Reading the interface of a minibinder, swap by swap

Our starting design is a 94-residue minibinder that lays its first and fourth helices against the nucleoid-associated protein KJN90_12745 from Gammaproteobacteria. All structures and effects on binding described here are computed predictions, with no laboratory measurement behind them.

The target: MKQARDMQEQMKKAQEEALSNVVEGESGAGMVKITMNGRHDVKQVELAAGLLQEDKEVVEDLIAAAVNDAVRKIEDSNKEALSGMASGFKLPEGFKFPF

The starting binder: PSTAARIVSFILRFMKREVGQVAEESDDPELVRRVGRELAAALVEGAAGDEAAERRYLAIVRELRRARPGDVDVDLLERLGRRAIRKAKEERAQ

A model of the two together, with the target as the first chain:
Amino acid sequence: MKQARDMQEQMKKAQEEALSNVVEGESGAGMVKITMNGRHDVKQVELAAGLLQEDKEVVEDLIAAAVNDAVRKIEDSNKEALSGMASGFKLPEGFKFPF
Amino acid sequence: PSTAARIVSFILRFMKREVGQVAEESDDPELVRRVGRELAAALVEGAAGDEAAERRYLAIVRELRRARPGDVDVDLLERLGRRAIRKAKEERAQ
């Protein structure tokens, strides 16, 4: 009972930490930078000086790429966090990650 | 300048910045710079209507994607390059 409860609490904390983790996605060699957390909340968008003077289609392509980059970094971070949990303690037989 | 010319100009500036960053991290900076020059030349020639150059541009991008899987800036080189070349073709047809 106590061991199962402690493990459940530890998994909840790890999940909450993953959701609050912040990454910076970027594109165009840094011309667009997007700050995103594990909930996929975009916290900030930064555009390089002069970027809004480029053609609309160029700006649109860069923003999409920066969002995709941020999402990939979140996914990579989640995969590392999950791997660390598996190696850091013994999981009960039959346990399934909720994500 | 035309839309195609503006997009080509942007891609060339983007390439120069990217090549500089990648070359600094590379064991072979001269190779990185040579690939950048070949890609830039292929883009300019392809946008001018040289179909072999267009194919060469896309072939180089394909090799970059293999070398740098998941690099969104390689994906951008393909998307923006195709856009510039398509716009240039449209402009010549008018």
């Amino acid at each position: 009972m106590k061991q199962a409860r402690d493990m459940q609490e530890q998994m909840k904390k790890a999940q909450e930490e993953a959701l609050s983790n912040v990454v910076e996605g970027e594109s165009g060699a840094g011309m667009v930078k997007i700050t995103m957390n594990g909930r996929h909340d975009v916290k900030q968008v930064e555009l390089a000086a002069g970027l809004l003077q480029e053609d609309k289609e160029v700006v649109e392509d860069l923003i999409a790429a920066a969002v995709n980059d941020a999402v990939r970094k979140i996914e990579d971070s989640n995969k590392e966090a999950l791997s660390g949990m598996a190696s850091g303690f013994k999981l009960p037989e039959g346990f399934k990650f909720p994500f | 300048p035309s839309t195609a010319a503006r997009i080509v100009s942007f891609i060339l500036r983007f390439m120069k910045r990217e090549v500089g960053q990648v070359a600094e991290e590379s064991d072979d900076p001269e190779l990185v710079r040579r690939v950048g020059r070949e890609l830039a030349a292929a883009l300019v020639e392809g946008a001018a209507g040289d179909e072999a150059a267009e194919r060469r541009y896309l072939a180089i991008v394909r090799e970059l994607r293999r070398a740098r899987p998941g690099d969104v800036d390689v994906d951008l080189l393909e998307r923006l390059g195709r856009r510039a070349i398509r716009k240039a073709k449209e402009e010549r047809a008018q």

On the binder's first helix, Phe10 rests among the target's Met31, Glu54, Val58 and Leu62, while Phe14 and Arg17 meet the target loop around Ala29. The fourth helix reaches that loop through Asp73, then runs along a target helix, where Arg83 and Lys87 find acidic partners. From here on, residues belong to the binder unless assigned to the target.

What happens if we change phenylalanine 10 to arginine and glutamate 18 to isoleucine? Phe10 occupies that largely hydrophobic patch, and Glu18 only grazes the target's Ala29. This mutant is predicted to destabilize the complex severely, and no reliable binding arrangement emerges. A charge among nonpolar side chains is a likely cause, though the swaps are not tested separately.

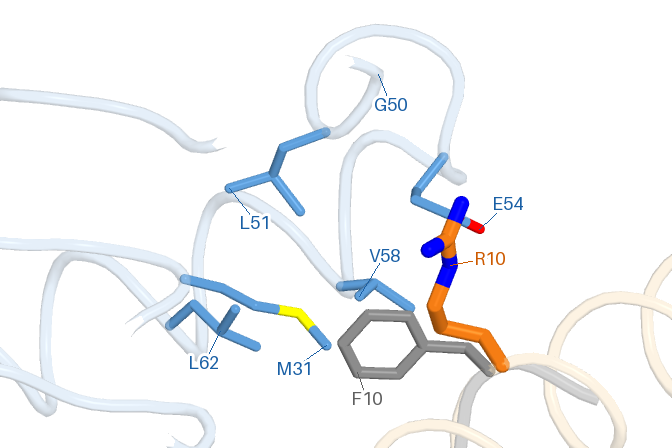
Phenylalanine 10 to arginine, overlaid on the earlier pose near target Met31, Val58 and Leu62, with the old side chain gray, the new orange and target residues blue. Here and below, any dashes link polar atoms that lie close in one sampled model; the text follows the consensus of the predictions, so the two can differ.

How about alanine 40 to leucine with aspartate 73 to glutamate? Ala40, on the second helix, has no lasting target contact, whereas Asp73 hydrogen-bonds to the backbone of the target's Gly28 and Ala29. The pair is predicted to stabilize the complex and becomes the running best. Glu73 keeps those bonds and Leu40 stays off the interface, so the contacts give no clear explanation.

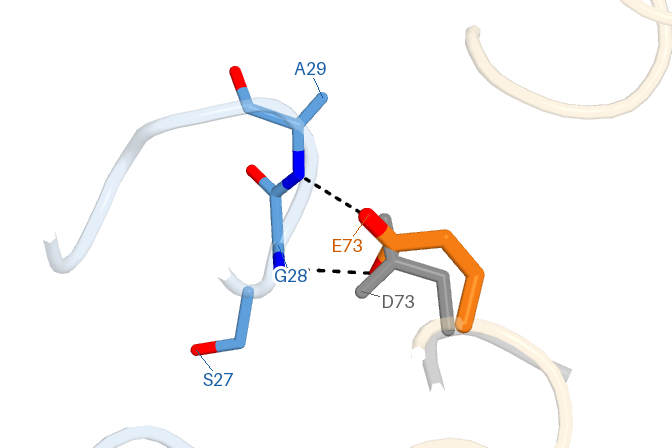
Aspartate 73 to glutamate beside target Ser27, Gly28 and Ala29.

Does glutamate 18 to phenylalanine matter, at a first-helix position that just brushes the target's Ala29? It is predicted to stabilize the complex, and we carry it forward. The ring hardly reaches that alanine either, but Arg17 now meets the target's Met31, amid other shifts. Perhaps shedding a negative charge helps against this acidic surface.

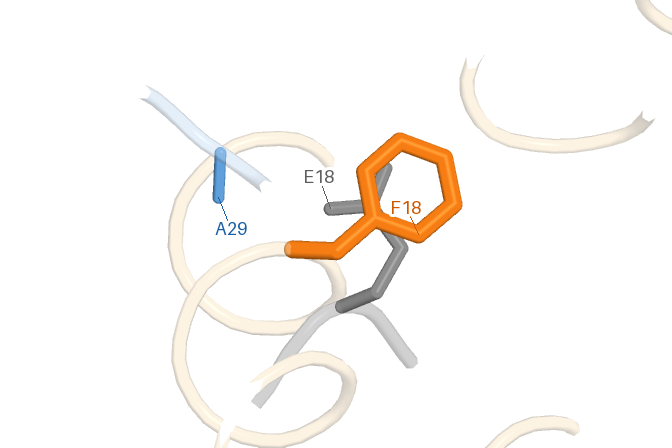
Glutamate 18 to phenylalanine near target Ala29.

Arg13 forms a salt bridge with the target's Glu54, and Arg17 hydrogen-bonds to the backbone of its Ala29. What follows from arginine 13 to glutamine plus arginine 17 to leucine? The prediction is a destabilized complex. Gln13 touches the target's Met31 and Leu17 its Ala29, but these contacts apparently cannot replace the lost salt bridge and hydrogen bond.

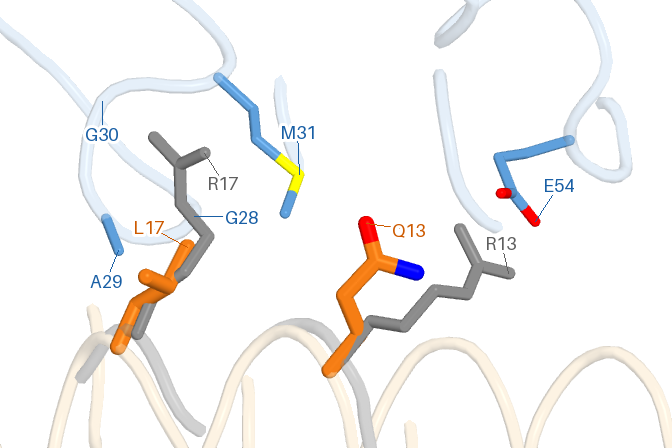
Arginine 13 to glutamine and arginine 17 to leucine, with target Ala29, Met31 and Glu54.

Gly70, in a loop, bonds through its backbone to the target's Arg72, while Leu80, on the fourth helix, lies against the target's Val58 and Asp61. What would you expect from glycine 70 to arginine with leucine 80 to glutamate? Strong destabilization is predicted, leaving the binder without a dependable placement. Glutamate may be repelled by the target's Asp61, or the loop may need glycine's flexibility.

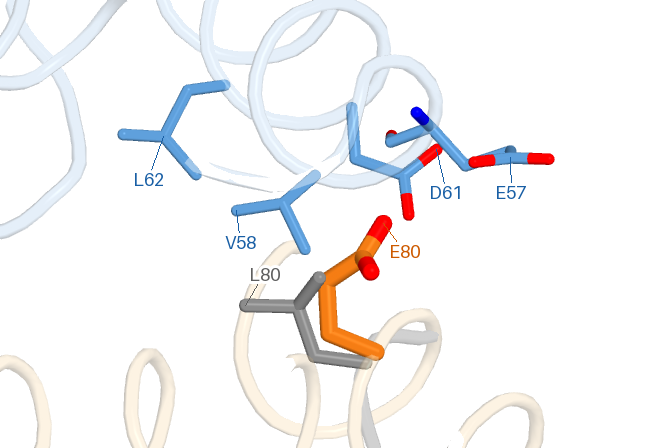
Leucine 80 to glutamate, overlaid on the earlier pose near target Glu57, Val58 and Asp61.

Phe14 and Glu73 both contact the target's Gly28 and Ala29. How does the complex respond to phenylalanine 14 to tyrosine and glutamate 73 to aspartate? It is predicted to be greatly destabilized. Tyr14 adds contact with the target's Met31, while Asp73 retains only the bond to its Gly28. Since aspartate bonded more fully in the starting design, the tyrosine's hydroxyl may be disturbing the fit.

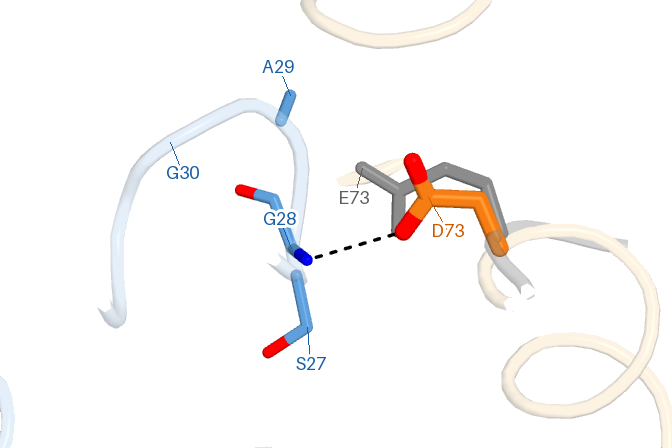
Glutamate 73 to aspartate against the target loop from Ser27 to Gly30.

And if glutamate 73 to aspartate comes instead with isoleucine 7 to leucine, where the first helix touches the target's Val58? This mutant is predicted to stabilize the complex and takes over as the running best. Leu7 scarcely reaches that valine, but Asp73 keeps its loop bonds, Gln21 bonds to the target's Ala29 backbone, and Phe14 gains its Met31. The binder may settle more snugly against the loop. The result also points to tyrosine as the previous mutant's problem.

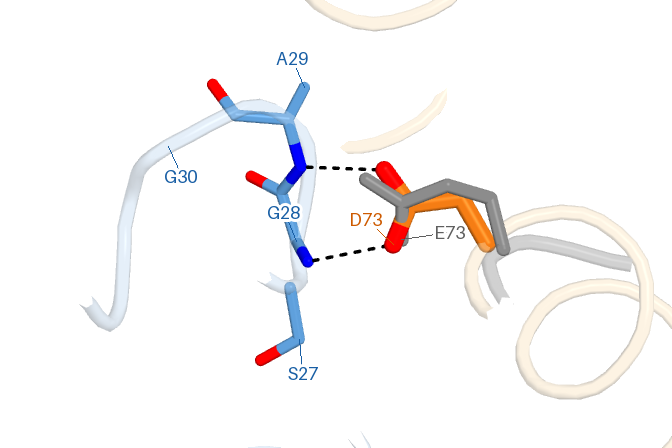
Glutamate 73 to aspartate, with target Ser27, Gly28 and Ala29.

On the fourth helix, Arg79 makes a salt bridge with the target's Asp61, which Leu80 also touches. What do arginine 79 to lysine and leucine 80 to methionine bring? Predicted stability is about the same, so neither is kept. Lys79 preserves the bridge. Met80 extends to the target's Val58 and Leu62, but Leu76 loses the latter, possibly an even trade.

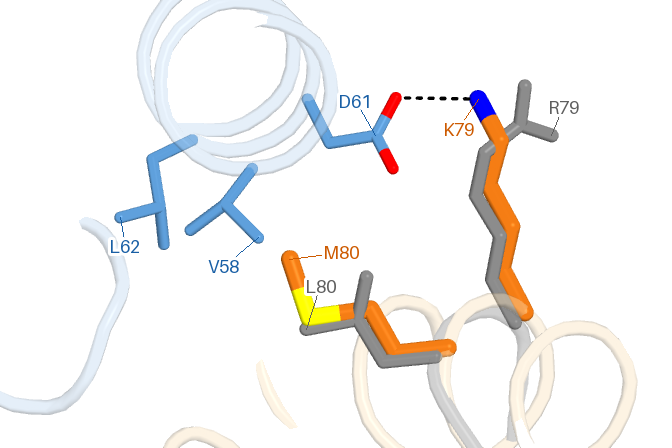
Leucine 80 to methionine and arginine 79 to lysine, with target Val58, Asp61 and Leu62.

What if arginine 79 to lysine is paired with lysine 87 to arginine, farther along the helix and just within reach of the target's Glu57? The complex is predicted to be about as stable as before, and the running best stands. Lys79 holds its bridge and Arg87 forms one with that glutamate, while Leu80 leaves the target's Asp61. A peripheral salt bridge may be worth little because water competes for the charges.

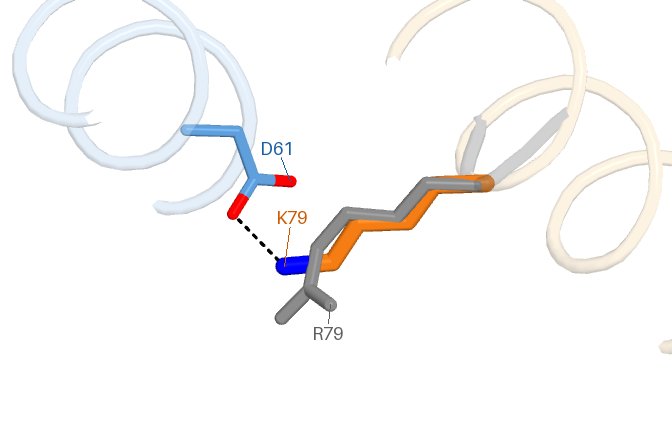
Arginine 79 to lysine opposite target Asp61.

How does lysine 87 to arginine fare alongside leucine 31 to arginine, at a second-helix site with no persistent target contact? No appreciable change in stability is predicted. Neither arginine engages the target consistently, which suggests that positive charge away from the interface offers little.

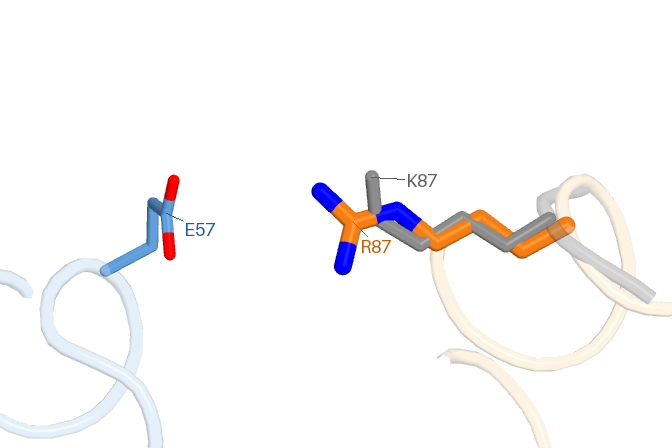
Lysine 87 to arginine near target Glu57.

What does arginine 79 to lysine do alone, facing the target's Asp61? It leaves predicted stability essentially unchanged and is not adopted. Leu80 slips off that aspartate, but the salt bridge survives, so either positive side chain seems to serve.

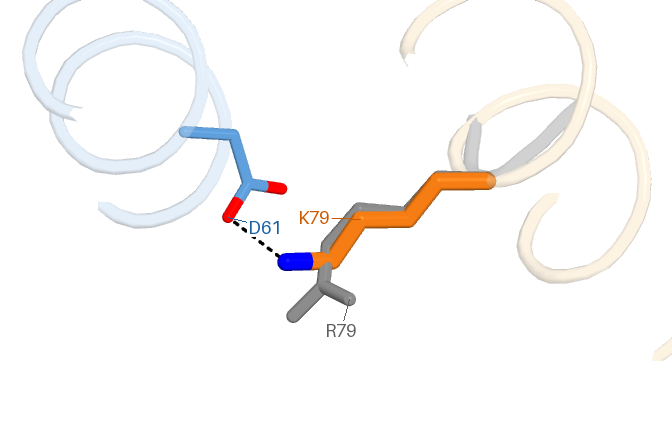
Arginine 79 to lysine beside target Asp61.

Arg17 bonds to the target loop and leans on its Met31, while Arg79 pairs with its Asp61. Where do arginine 17 to valine and arginine 79 to tyrosine take us? They are predicted to destabilize the complex. Val17 touches the target's Ala29 and Tyr79 its Asp61, but the hydrogen bond and salt bridge disappear, and either loss could be responsible.

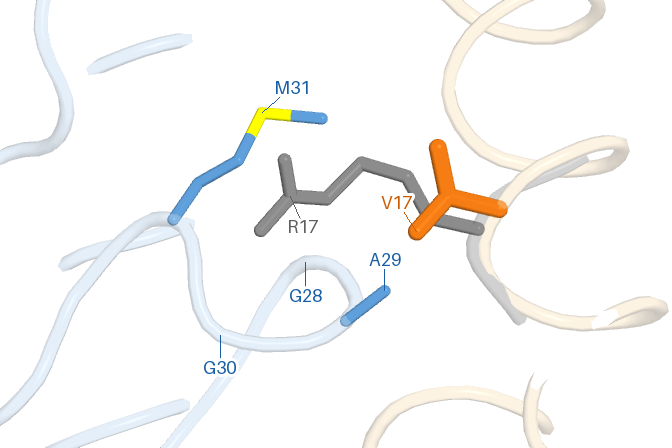
Arginine 17 to valine by the target loop from Gly28 to Met31.

Phe14 covers the target's Gly28, Ala29 and Met31, and Arg83 bridges its Glu57 and Asp61. What comes of phenylalanine 14 to leucine with arginine 83 to lysine? Destabilization is the predicted result. Lys83 maintains the bridges, whereas Leu14 reaches only the target's Gly28, so reduced coverage of the loop is the likelier cause.

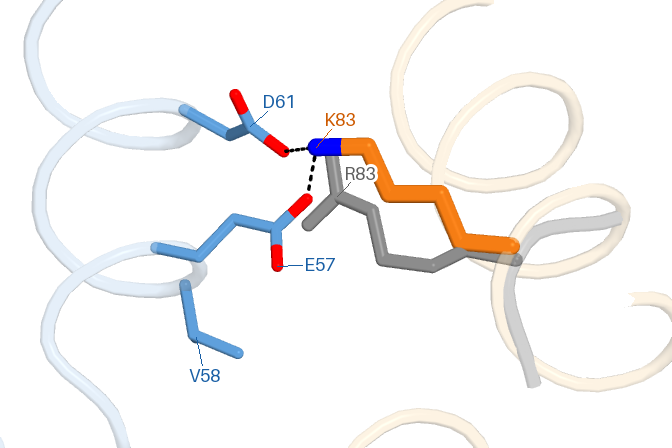
Arginine 83 to lysine with target Glu57, Val58 and Asp61.

Now consider Arg6, the first helix's salt-bridge partner for the target's Asp55. What if we combine arginine 6 to methionine with phenylalanine 14 to glutamate at the target loop? The swaps are predicted to destabilize the complex sharply, and the binder's position becomes uncertain. Both make the binder more negative against an acidic site, probably compounding the loss of the ring.

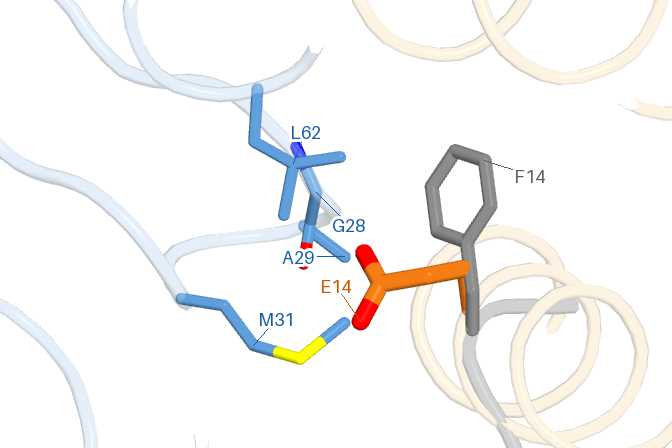
Phenylalanine 14 to glutamate, overlaid on the earlier pose near target Gly28, Ala29 and Met31.

What about phenylalanine 14 to lysine and arginine 17 to glycine, replacing residues that both meet the target's Ala29 and Met31? The complex is predicted to be heavily destabilized, with no trustworthy structure to inspect. Lysine lacks a flat face and glycine has no side chain, so the first helix plausibly loses its hold on the loop.

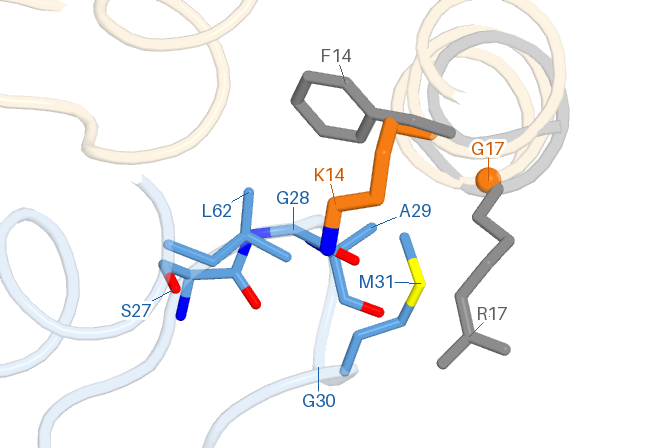
Phenylalanine 14 to lysine and arginine 17 to glycine, overlaid on the earlier pose along target Ser27 to Met31.

Leu76, on the fourth helix, nestles against the target's Asp61, Leu62 and Ala65. How would leucine 76 to isoleucine do with arginine 17 to glutamine at the target loop? This mutant is predicted to destabilize the complex. Gln17 only skims the target's Ala29, without the hydrogen bond, and Ile76 loses its Asp61 contact. Glutamine's shorter reach or isoleucine's different branching could account for it.

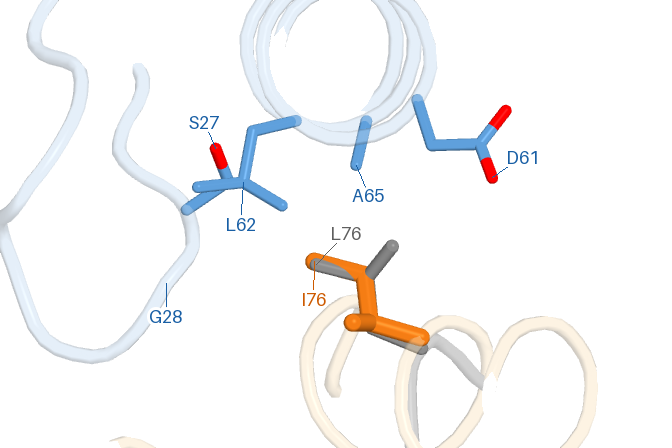
Leucine 76 to isoleucine among target Asp61, Leu62 and Ala65.

Leu80 touches only the target's Asp61, so what does leucine 80 to methionine do by itself? Predicted stability stays level, and leucine remains. Met80 adds the target's Val58 and Leu62, but Leu76 gives up that leucine and Arg83 its bridge to the target's Glu57. Gains and losses appear to cancel.

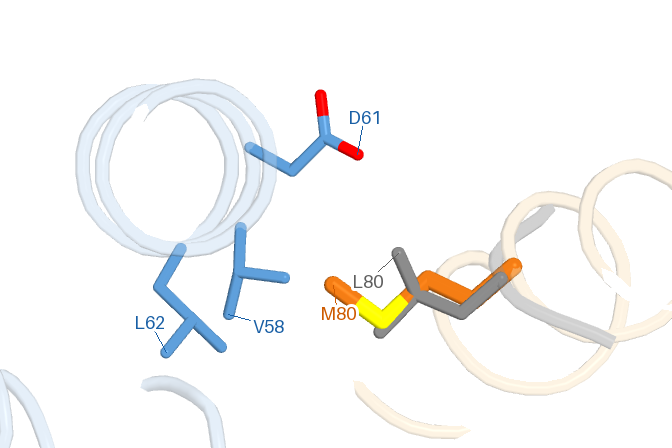
Leucine 80 to methionine facing target Val58, Asp61 and Leu62.

Val72, on the fourth helix, sits against the target's Ala65 and Asp69, and Phe10 still fills its patch. What is the effect of phenylalanine 10 to leucine with valine 72 to leucine? A large destabilization is predicted, and no convincing docking remains. Hydrophobic character alone seems insufficient: leucine may underfill the first site or crowd the second.

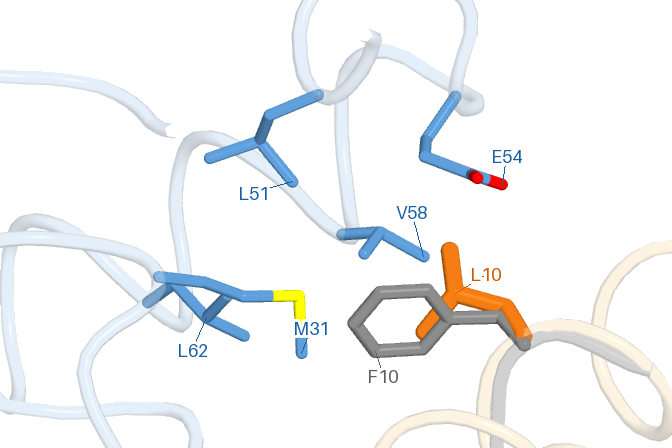
Phenylalanine 10 to leucine, overlaid on the earlier pose among target Met31, Val58 and Leu62.

And phenylalanine 10 to isoleucine in that patch, with leucine 80 to lysine beside the target's Asp61? Together they are predicted to destabilize the complex greatly, with no settled binding mode. Lysine could in principle pair with the aspartate, but losing the ring, or bringing charge near the target's Val58, may cost much more.

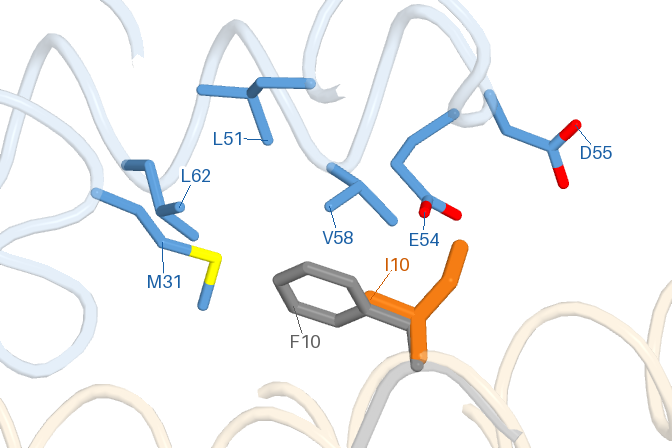
Phenylalanine 10 to isoleucine, overlaid on the earlier pose near target Met31, Val58 and Leu62.

The best design overall thus carries isoleucine 7 to leucine, glutamate 18 to phenylalanine and alanine 40 to leucine, with position 73 back at aspartate. It is predicted to form a far more stable complex than the starting design, with a confidently modelled interface.

Its sequence: PSTAARLVSFILRFMKRFVGQVAEESDDPELVRRVGRELLAALVEGAAGDEAAERRYLAIVRELRRARPGDVDVDLLERLGRRAIRKAKEERAQ

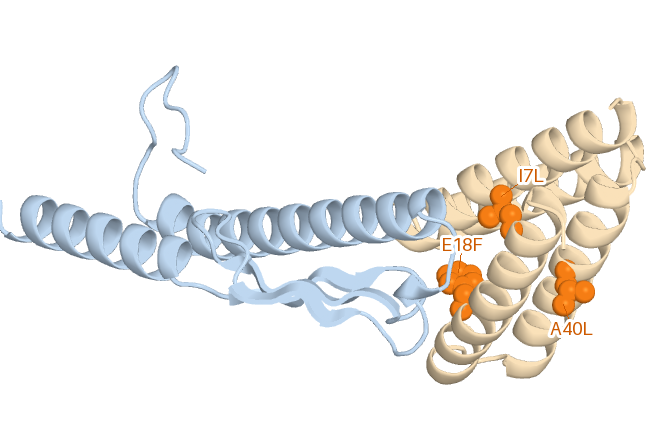
The final complex, with the target pale blue, the binder pale orange and side chains that differ from the start as orange spheres.

What, then, does this target want? The predictions favor phenylalanine at position 10, over the target's Met31, Val58 and Leu62, and at position 14, against its loop. They favor hydrogen bonds to that loop's backbone from Arg17, Gln21 and an acidic side chain at 73, together with nonpolar residues at 72, 76 and 80 along the target helix. Around this core, positive side chains at 6, 13, 79 and 83 meet the target's Asp55, Glu54, Asp61 and Glu57. Lysine serves about as well as arginine at 79, as does methionine for leucine at 80.

The predictions argue against replacing Phe10 or Phe14, shortening Arg17, or putting charge at 14 or 80, although these warnings all rest on paired swaps. Extra positive charge away from the interface brings no predicted gain. Positions with little direct contact still deserve attention, since Leu7, Phe18 and Leu40 all lie at or beyond the edge of the interface.